# Fitting a nanobody to a methionine-bearing loop

A methionine in a surface loop marks the binding site on this target, an Spx/MgsR family RNA polymerase-binding regulatory protein from Myxococcota. A helix ending in glutamate precedes it, and two prolines follow.

Target sequence: MPKATLYWKSTCTSCRDARSALRDKGVAVDEINYAKSGLDEATVRAIVTAVGSVAAVLNTRHAIAKEQGWGEMPPSVDEFCRAASEEVNLLRRPILLRGKTILVGFDKSNRDRWAALD

Starting nanobody sequence: EVQLVESGGGLVQPGRSLTLSCAASGFTVSDSLTGWYRQAPGKQRELVAAIVKKRTLYADSVKGRFTISRDNAKNSIYLQMNSLRPEDTALYYCAKIGGKLENYNYYSEAAYWGQGTQVTVSS

Predicted structure:
């Protein structure tokens, strides 16, 4: 079984809810809490590579994303990784990676996918 | 009602320049992802250039030769085409682009199109 990694912020309610859901189901994960440290550029790049696109992990509601039109025209991988390493709220959260399973965000649109984890 | 009206096409010799204009109504160009597509005979319609906020995107085949711009007061977008080549011959469309435009998706569908203006580059 592939090792699961959960990127989460302990200060974020949806992240705590997702973490609790995983723990209640006994899902084994490597939990990476980045609330204090943020994520460095290399780690953000690894996340983008695993997910497959900037658009999939970009928080389009962030002021920087709105000002720059990133919701309509996502930045390059390099530009996003630099920006998110300095402003980690540009990255959607939480993010679960387990082999081919990718979950980004914990909201109404994907709760069933989180609940289906074994 | 969203409308896009292109003008400025014509027949020109290789190496010359043209400026295409697009008058938009029914939406505000300064708040929108807009751009130019072209369709050559027998080919798929392709994105040429796009603009949103202060950011622009160009197809590789036109980088350094074409410049997209916009005039918010006239609610218009423009395409300056320099160093024209025969392979730039196409029907050029102004577009309001819906959804998002990813870096390698030159074939994204626009939400609204103009009627197009013909550019023919021939000796």
């Amino acid at each position: 079984m592939p090792k699961a990694t959960l990127y989460w912020k302990s200060t974020c309610t949806s992240c705590r809810d997702a973490r609790s859901a995983l723990r209640d189901k006994g899902v084994a994960v490597d939990e990476i809490n980045y609330a204090k440290s943020g994520l460095d550029e290399a780690t953000v790049r690894a996340i983008v590579t695993a997910v497959g696109s900037v658009a999939a992990v970009l928080n389009t509601r962030h002021a920087i994303a709105k000002e720059q039109g990133w919701g309509e025209m996502p930045p390059s991988v390099d530009e996003f990784c630099r920006a998110a390493s300095e402003e980690v709220n540009l990255l959607r959260r939480p993010i679960l990676l387990r082999g081919k399973t990718i979950l980004v965000g914990f909201d109404k649109s994907n709760r069933d996918r989180w609940a289906a984890l074994d | 009602e969203v409308q896009l009206v292109e003008s400025g096409g014509g027949l020109v010799q290789p190496g010359r320049s043209l400026t295409l204009s697009c008058a938009a109504s029914g939406f505000t160009v300064s708040d929108s992802l807009t751009g130019w597509y072209r369709q050559a005979p027998g080919k798929q319609r392709e994105l040429v250039a796009a603009i949103v906020k202060k950011r622009t995107l160009y197809a590789d085949s036109v980088k350094g030769r074409f410049t997209i711009s916009r005039d918010n007061a006239k609610n218009s977008i423009y395409l300056q085409m320099n160093s024209l080549r025969p392979e730039d011959t196409a029907l050029y469309y102004c577009a309001k682009i819906g959804g998002k435009l990813e870096n390698y998706n030159y074939y994204s569908e626009a939400a609204y199109w103009g009627q197009g203006t013909q550019v023919t580059v021939s000796s």

Residues are numbered sequentially along each chain, not by an antibody scheme. All structures and outcomes here are computed predictions, untested by experiment.

At the start, binder residues V52, R55 and L57 in CDR2 surround target M73, while binder K53 lies against target Q68. Binder L33 in CDR1 and K100 and L101 in CDR3 meet target E72. Each trial starts from the best design so far and is compared with it.

## Around the end of the target helix

Trial 1 makes the changes R55Y/K100W, and the binder is predicted to hold the target far more loosely. Binder R55 rests against target Q68, W70 and M73 and hydrogen-bonds to the backbone of M73 and P74, while binder K100 touches target E72. The variant has no reliable pose. Both changes trade positive charge for an aromatic ring, and their effects cannot be separated.

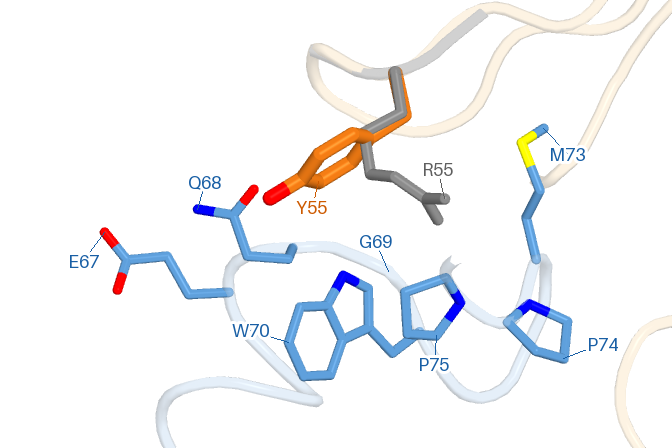
R55Y laid onto the earlier pose, with the old side chain gray, the new one orange and target residues, including Q68, W70 and M73, blue. Only one of the repeated predictions is pictured each time, with dashes for its possible hydrogen bonds; only those that persist from model to model count as bonds in the text.

Trial 2 tests R55F, and the modelled interaction is weakened. The binder can no longer be placed with confidence. Phenylalanine can pack but has no side-chain hydrogen-bond donor, which suggests that arginine's bonds to the target backbone matter.

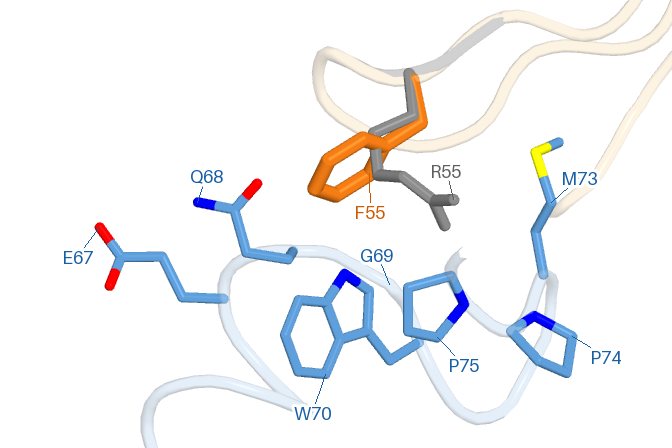
R55F laid onto the earlier pose, beside target Q68, W70, M73 and P74.

Trial 3 is L101N, and the predicted verdict is an equivalent binder. The pose shifts: binder position 101 loses its backbone hydrogen bond with target E72, and binder K100 also leaves that glutamate. Binder R55 gains a bond to the backbone of target Q68, perhaps compensating. The change is not kept.

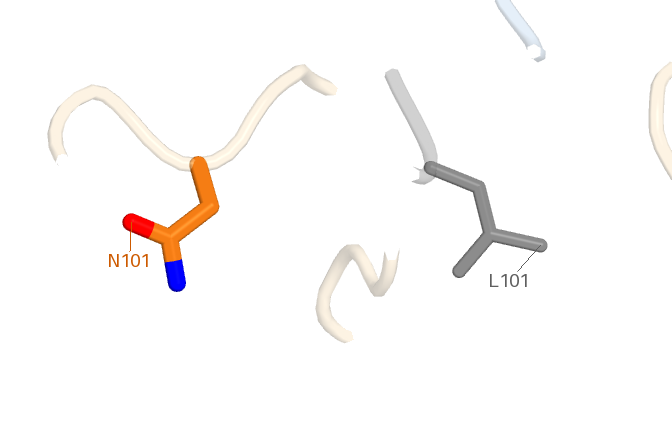
L101N, with the old binder laid onto the new pose and no target residue close enough to draw.

Trial 4, V52T, should bind less tightly than the best design so far. Binder V52 nestles against target G69, E72 and M73, whereas the variant's placement is uncertain. Threonine has nearly the same shape as valine, so the likely cost is a hydroxyl where a methyl fits better.

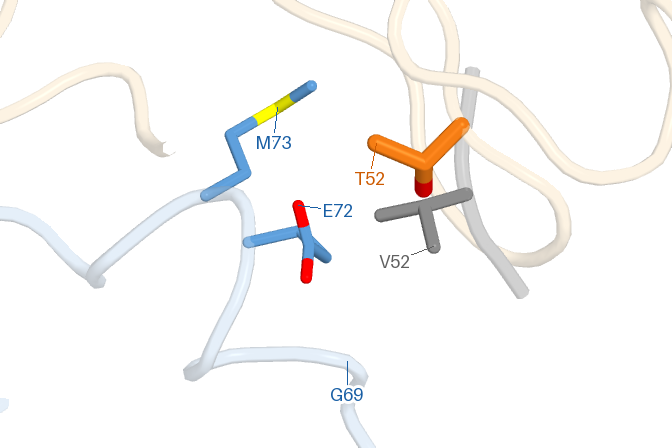
V52T beside target G69, E72 and M73.

With L33W in trial 5, the binder is expected to bind far more loosely. Binder L33 lies against target E72, and no dependable pose emerges with tryptophan. The large indole may not fit the space that leucine occupies.

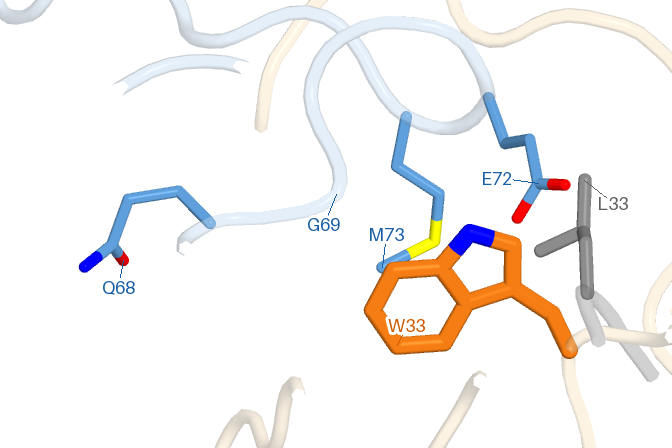
L33W beside target Q68, G69, E72 and M73.

In trial 6, L33D, the computed interaction is greatly weakened. The pose is again unresolved. Aspartate removes nonpolar surface and would put a negative charge near target E72, either of which could explain the loss.

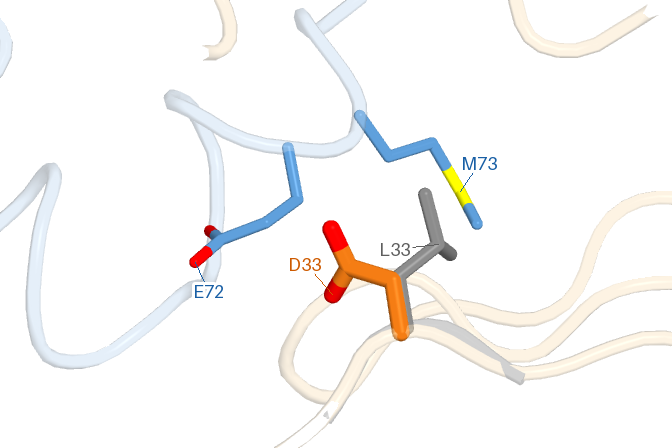
L33D laid onto the earlier pose, beside target E72 and M73.

Trial 7 is R55E, and the prediction is a severely impaired binder. No convincing complex forms in the model. Arginine donates hydrogen bonds to the backbone carbonyls of target M73 and P74, whereas glutamate would probably repel those oxygens. The starting sequence remains the best design so far.

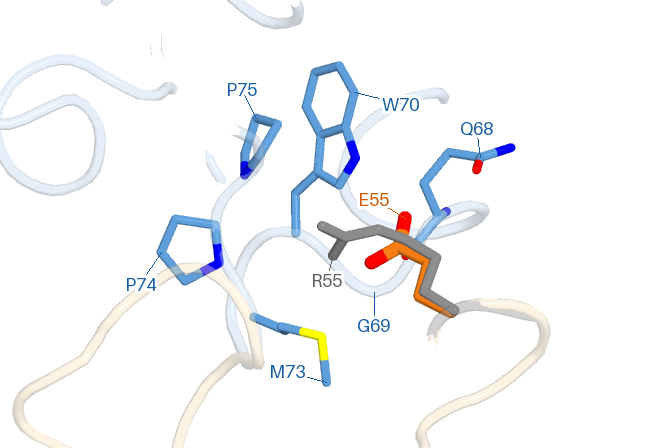
R55E laid onto the earlier pose, beside target Q68, W70, M73 and P74.

## The flanks of target E72 and M73

Trial 8, L57K/G99P, should bind more tightly than the best design so far. Binder K57 keeps leucine's contact with target M73, plausibly through its hydrocarbon stem. Binder P99 grazes target G71 and E72, where glycine only brushed E72, and binder R55 gains a hydrogen bond to the backbone of target Q68. Proline may stiffen CDR3, but neither change can be credited alone. Both are carried forward.

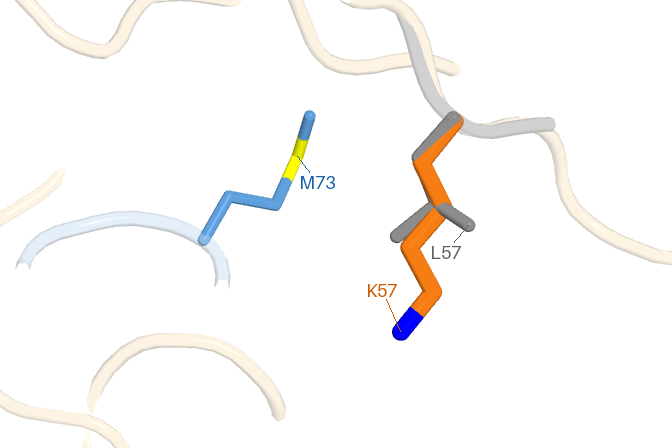
L57K beside target M73.

When trial 9 applies V52T to this new background, the binder is predicted to bind far more loosely. Valine's fit against target G69, E72 and M73 again gives way to an uncertain pose, supporting the inference that this spot disfavors a polar group.

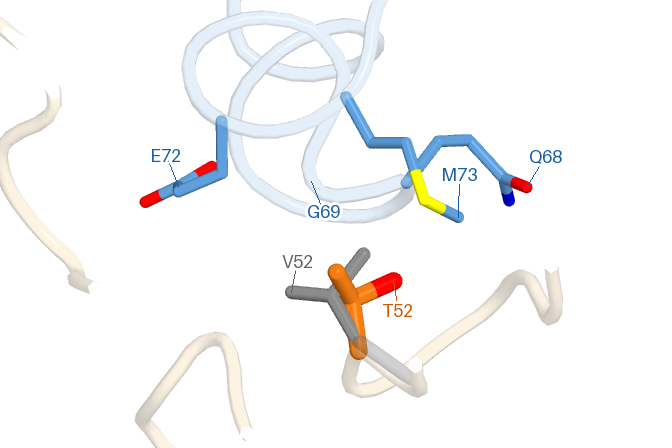
V52T laid onto the earlier pose, beside target Q68, G69, E72 and M73.

In trial 10, S108W, the modelled interaction is strengthened. Binder S108 has no lasting contact, but tryptophan reaches target M73 and hydrogen-bonds to the backbone of target E72. Its indole offers both a broad face for methionine and an NH donor. The pose also shifts, bringing binder P99 against target E72, and binder L101 and Y104 against target A56. W108 is kept.

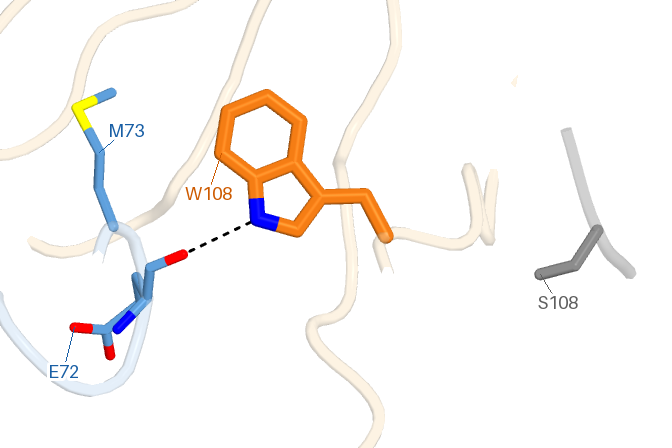
S108W beside target E72 and M73, with the old binder laid onto the new pose.

## The middle of CDR3 and the neighbouring loops

Trial 11 is L33I/Y104R, and the predicted verdict is a much poorer binder. Binder Y104 covers target A56, I102 and V104 and hydrogen-bonds to the V104 backbone, while binder L33 touches target E72. The variant cannot be placed reliably. Arginine may suit that nonpolar patch badly, and isoleucine's branching may disturb the fit at E72, but the trial does not distinguish these causes.

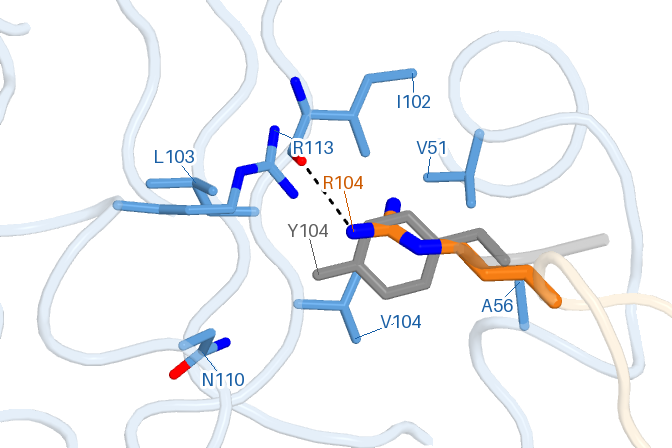
Y104R among target residues including A56, I102, V104 and R113.

Trial 12, Y106A, should bind far less tightly than the best design so far. Binder Y106 lies against target A55 and P74 and hydrogen-bonds to the backbone of target E72; alanine makes no persistent contact. Binder P99, L101 and Y104 also lose their packing with target E72, A56 and I102, respectively, so the ring appears to support the surrounding loop.

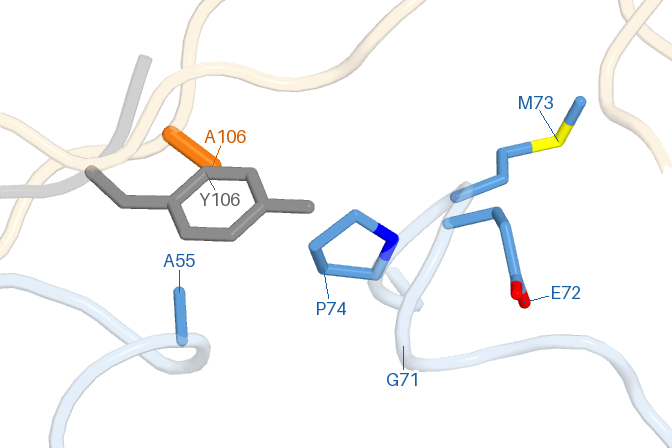
Y106A beside target A55, E72 and P74.

Once trial 13 introduces Y106F, the binder is expected to bind more tightly. Phenylalanine retains the contacts with target A55 and P74 but gives up the hydrogen bond to E72, while the backbone of binder Y104 gains one to target S53. The ring therefore seems to be the useful part, and removing the hydroxyl may let the loop settle better. F106 is carried forward.

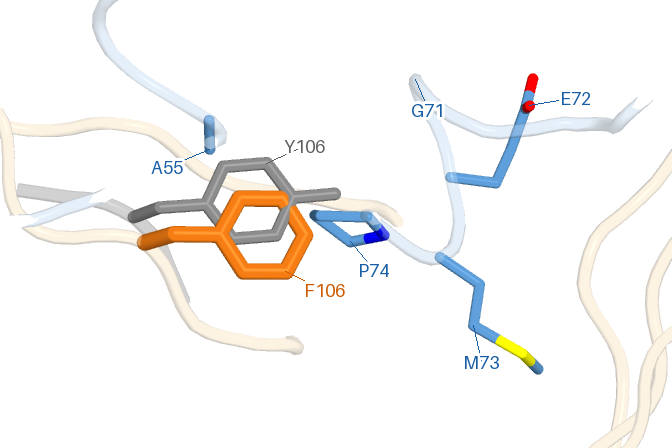
Y106F beside target A55, E72 and P74.

In trial 14, K53R/F106P, the computed interaction is greatly weakened. Binder K53 normally rests on target Q68, and binder F106 on target A55 and P74, but the variant has no trustworthy pose. Proline removes the ring and constrains the backbone, a plausible cause, although K53R may also contribute.

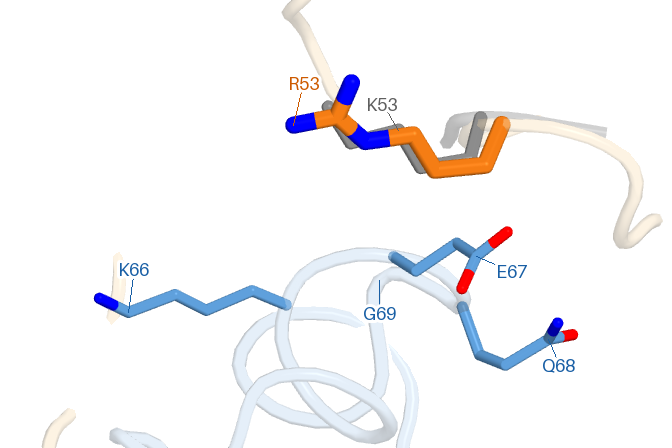
K53R beside target K66, E67, Q68 and G69.

Trial 15 is F106Y/W108D, and the prediction is a strongly impaired binder. The restored tyrosine meets target E72 and P74 instead of A55 and P74. Aspartate loses tryptophan's contacts with target E72 and M73. Binder L101 also leaves target A55 and A56, and binder Y104 loses its bond to target S53. Each change removes a previously favorable side chain, so both probably contribute.

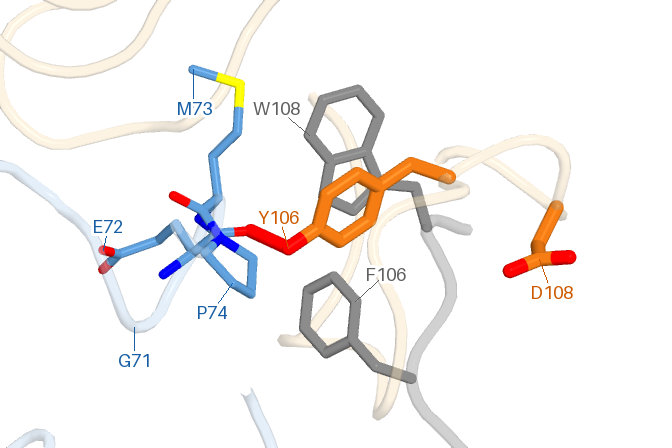
F106Y/W108D beside target G71, E72, M73 and P74, with the old binder laid onto the new pose.

Trial 16, Y104T/F106D, should bind much less tightly than the best design so far. In a shifted pose, binder T104 only skims target S53 and A55, and binder D106 finds no stable partner. Binder P99 and L101 lose packing, and binder W108 loses its hydrogen bond. Together, the two small polar residues seem unable to cover the nonpolar surface that the rings occupied.

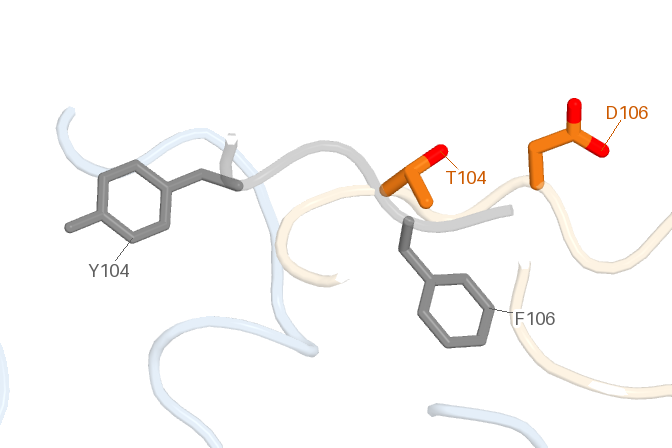
Y104T/F106D, with the old binder laid onto the new pose and no target residue close enough to draw.

With V52T/L101F in trial 17, the binder is predicted to bind far more loosely. Binder V52 sits against target G69, E72 and M73, and binder L101 against target A55 and A56; the variant's pose is undetermined. V52T is already unfavorable alone, so this trial says little about phenylalanine at 101.

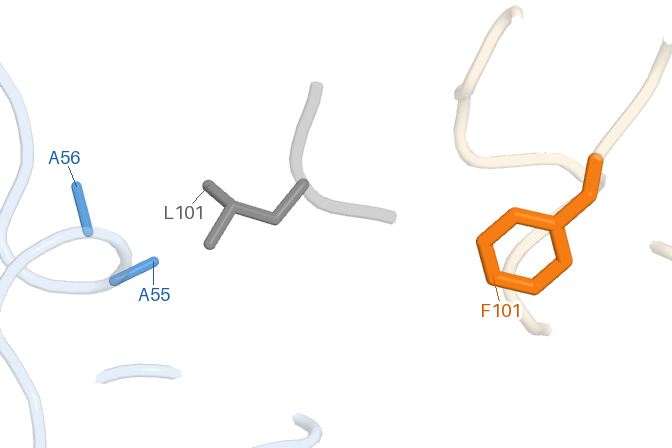
L101F laid onto the earlier pose, beside target A55 and A56.

## The whole interface

The best design overall comes from trial 13 and carries L57K/G99P/Y106F/S108W. It is predicted to bind far better than the starting nanobody, with a confidently modelled interface.

Final sequence: EVQLVESGGGLVQPGRSLTLSCAASGFTVSDSLTGWYRQAPGKQRELVAAIVKKRTKYADSVKGRFTISRDNAKNSIYLQMNSLRPEDTALYYCAKIGPKLENYNFYWEAAYWGQGTQVTVSS

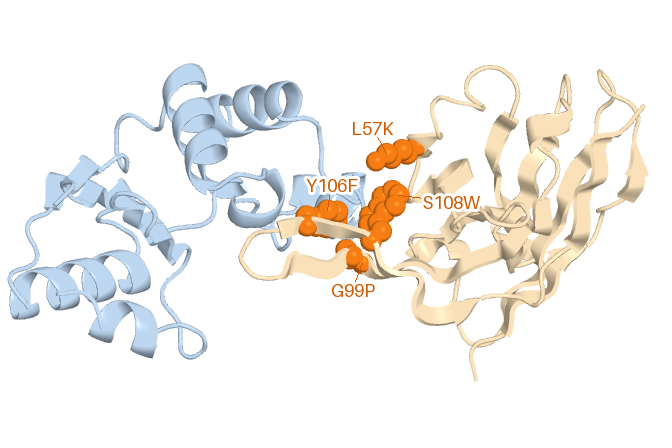
The final complex, with the target pale blue, the binder pale orange and the side chains that differ from the start as orange spheres.

The predictions favor a binder that surrounds target M73 while hydrogen-bonding to the nearby backbone. Binder R55 does both, bonding to target Q68, M73 and P74, and binder W108 likewise combines packing with a bond to target E72. Beside them, the models prefer nonpolar valine at binder position 52 and leucine at 33. Binder K57 and P99 are supported only as a pair.

The predictions also favor covering the adjacent nonpolar surface with CDR3. Binder position 106 does best with phenylalanine against target A55 and P74. Binder Y104 spans target A56, I102 and V104, and binder L101 covers target A55 and A56, although neither is changed alone in this arrangement.

On the binder, the predictions argue against phenylalanine or glutamate at 55, threonine at 52, very bulky or acidic side chains at 33, and removal of the aromatic rings at 106, 108 and, less certainly, 104.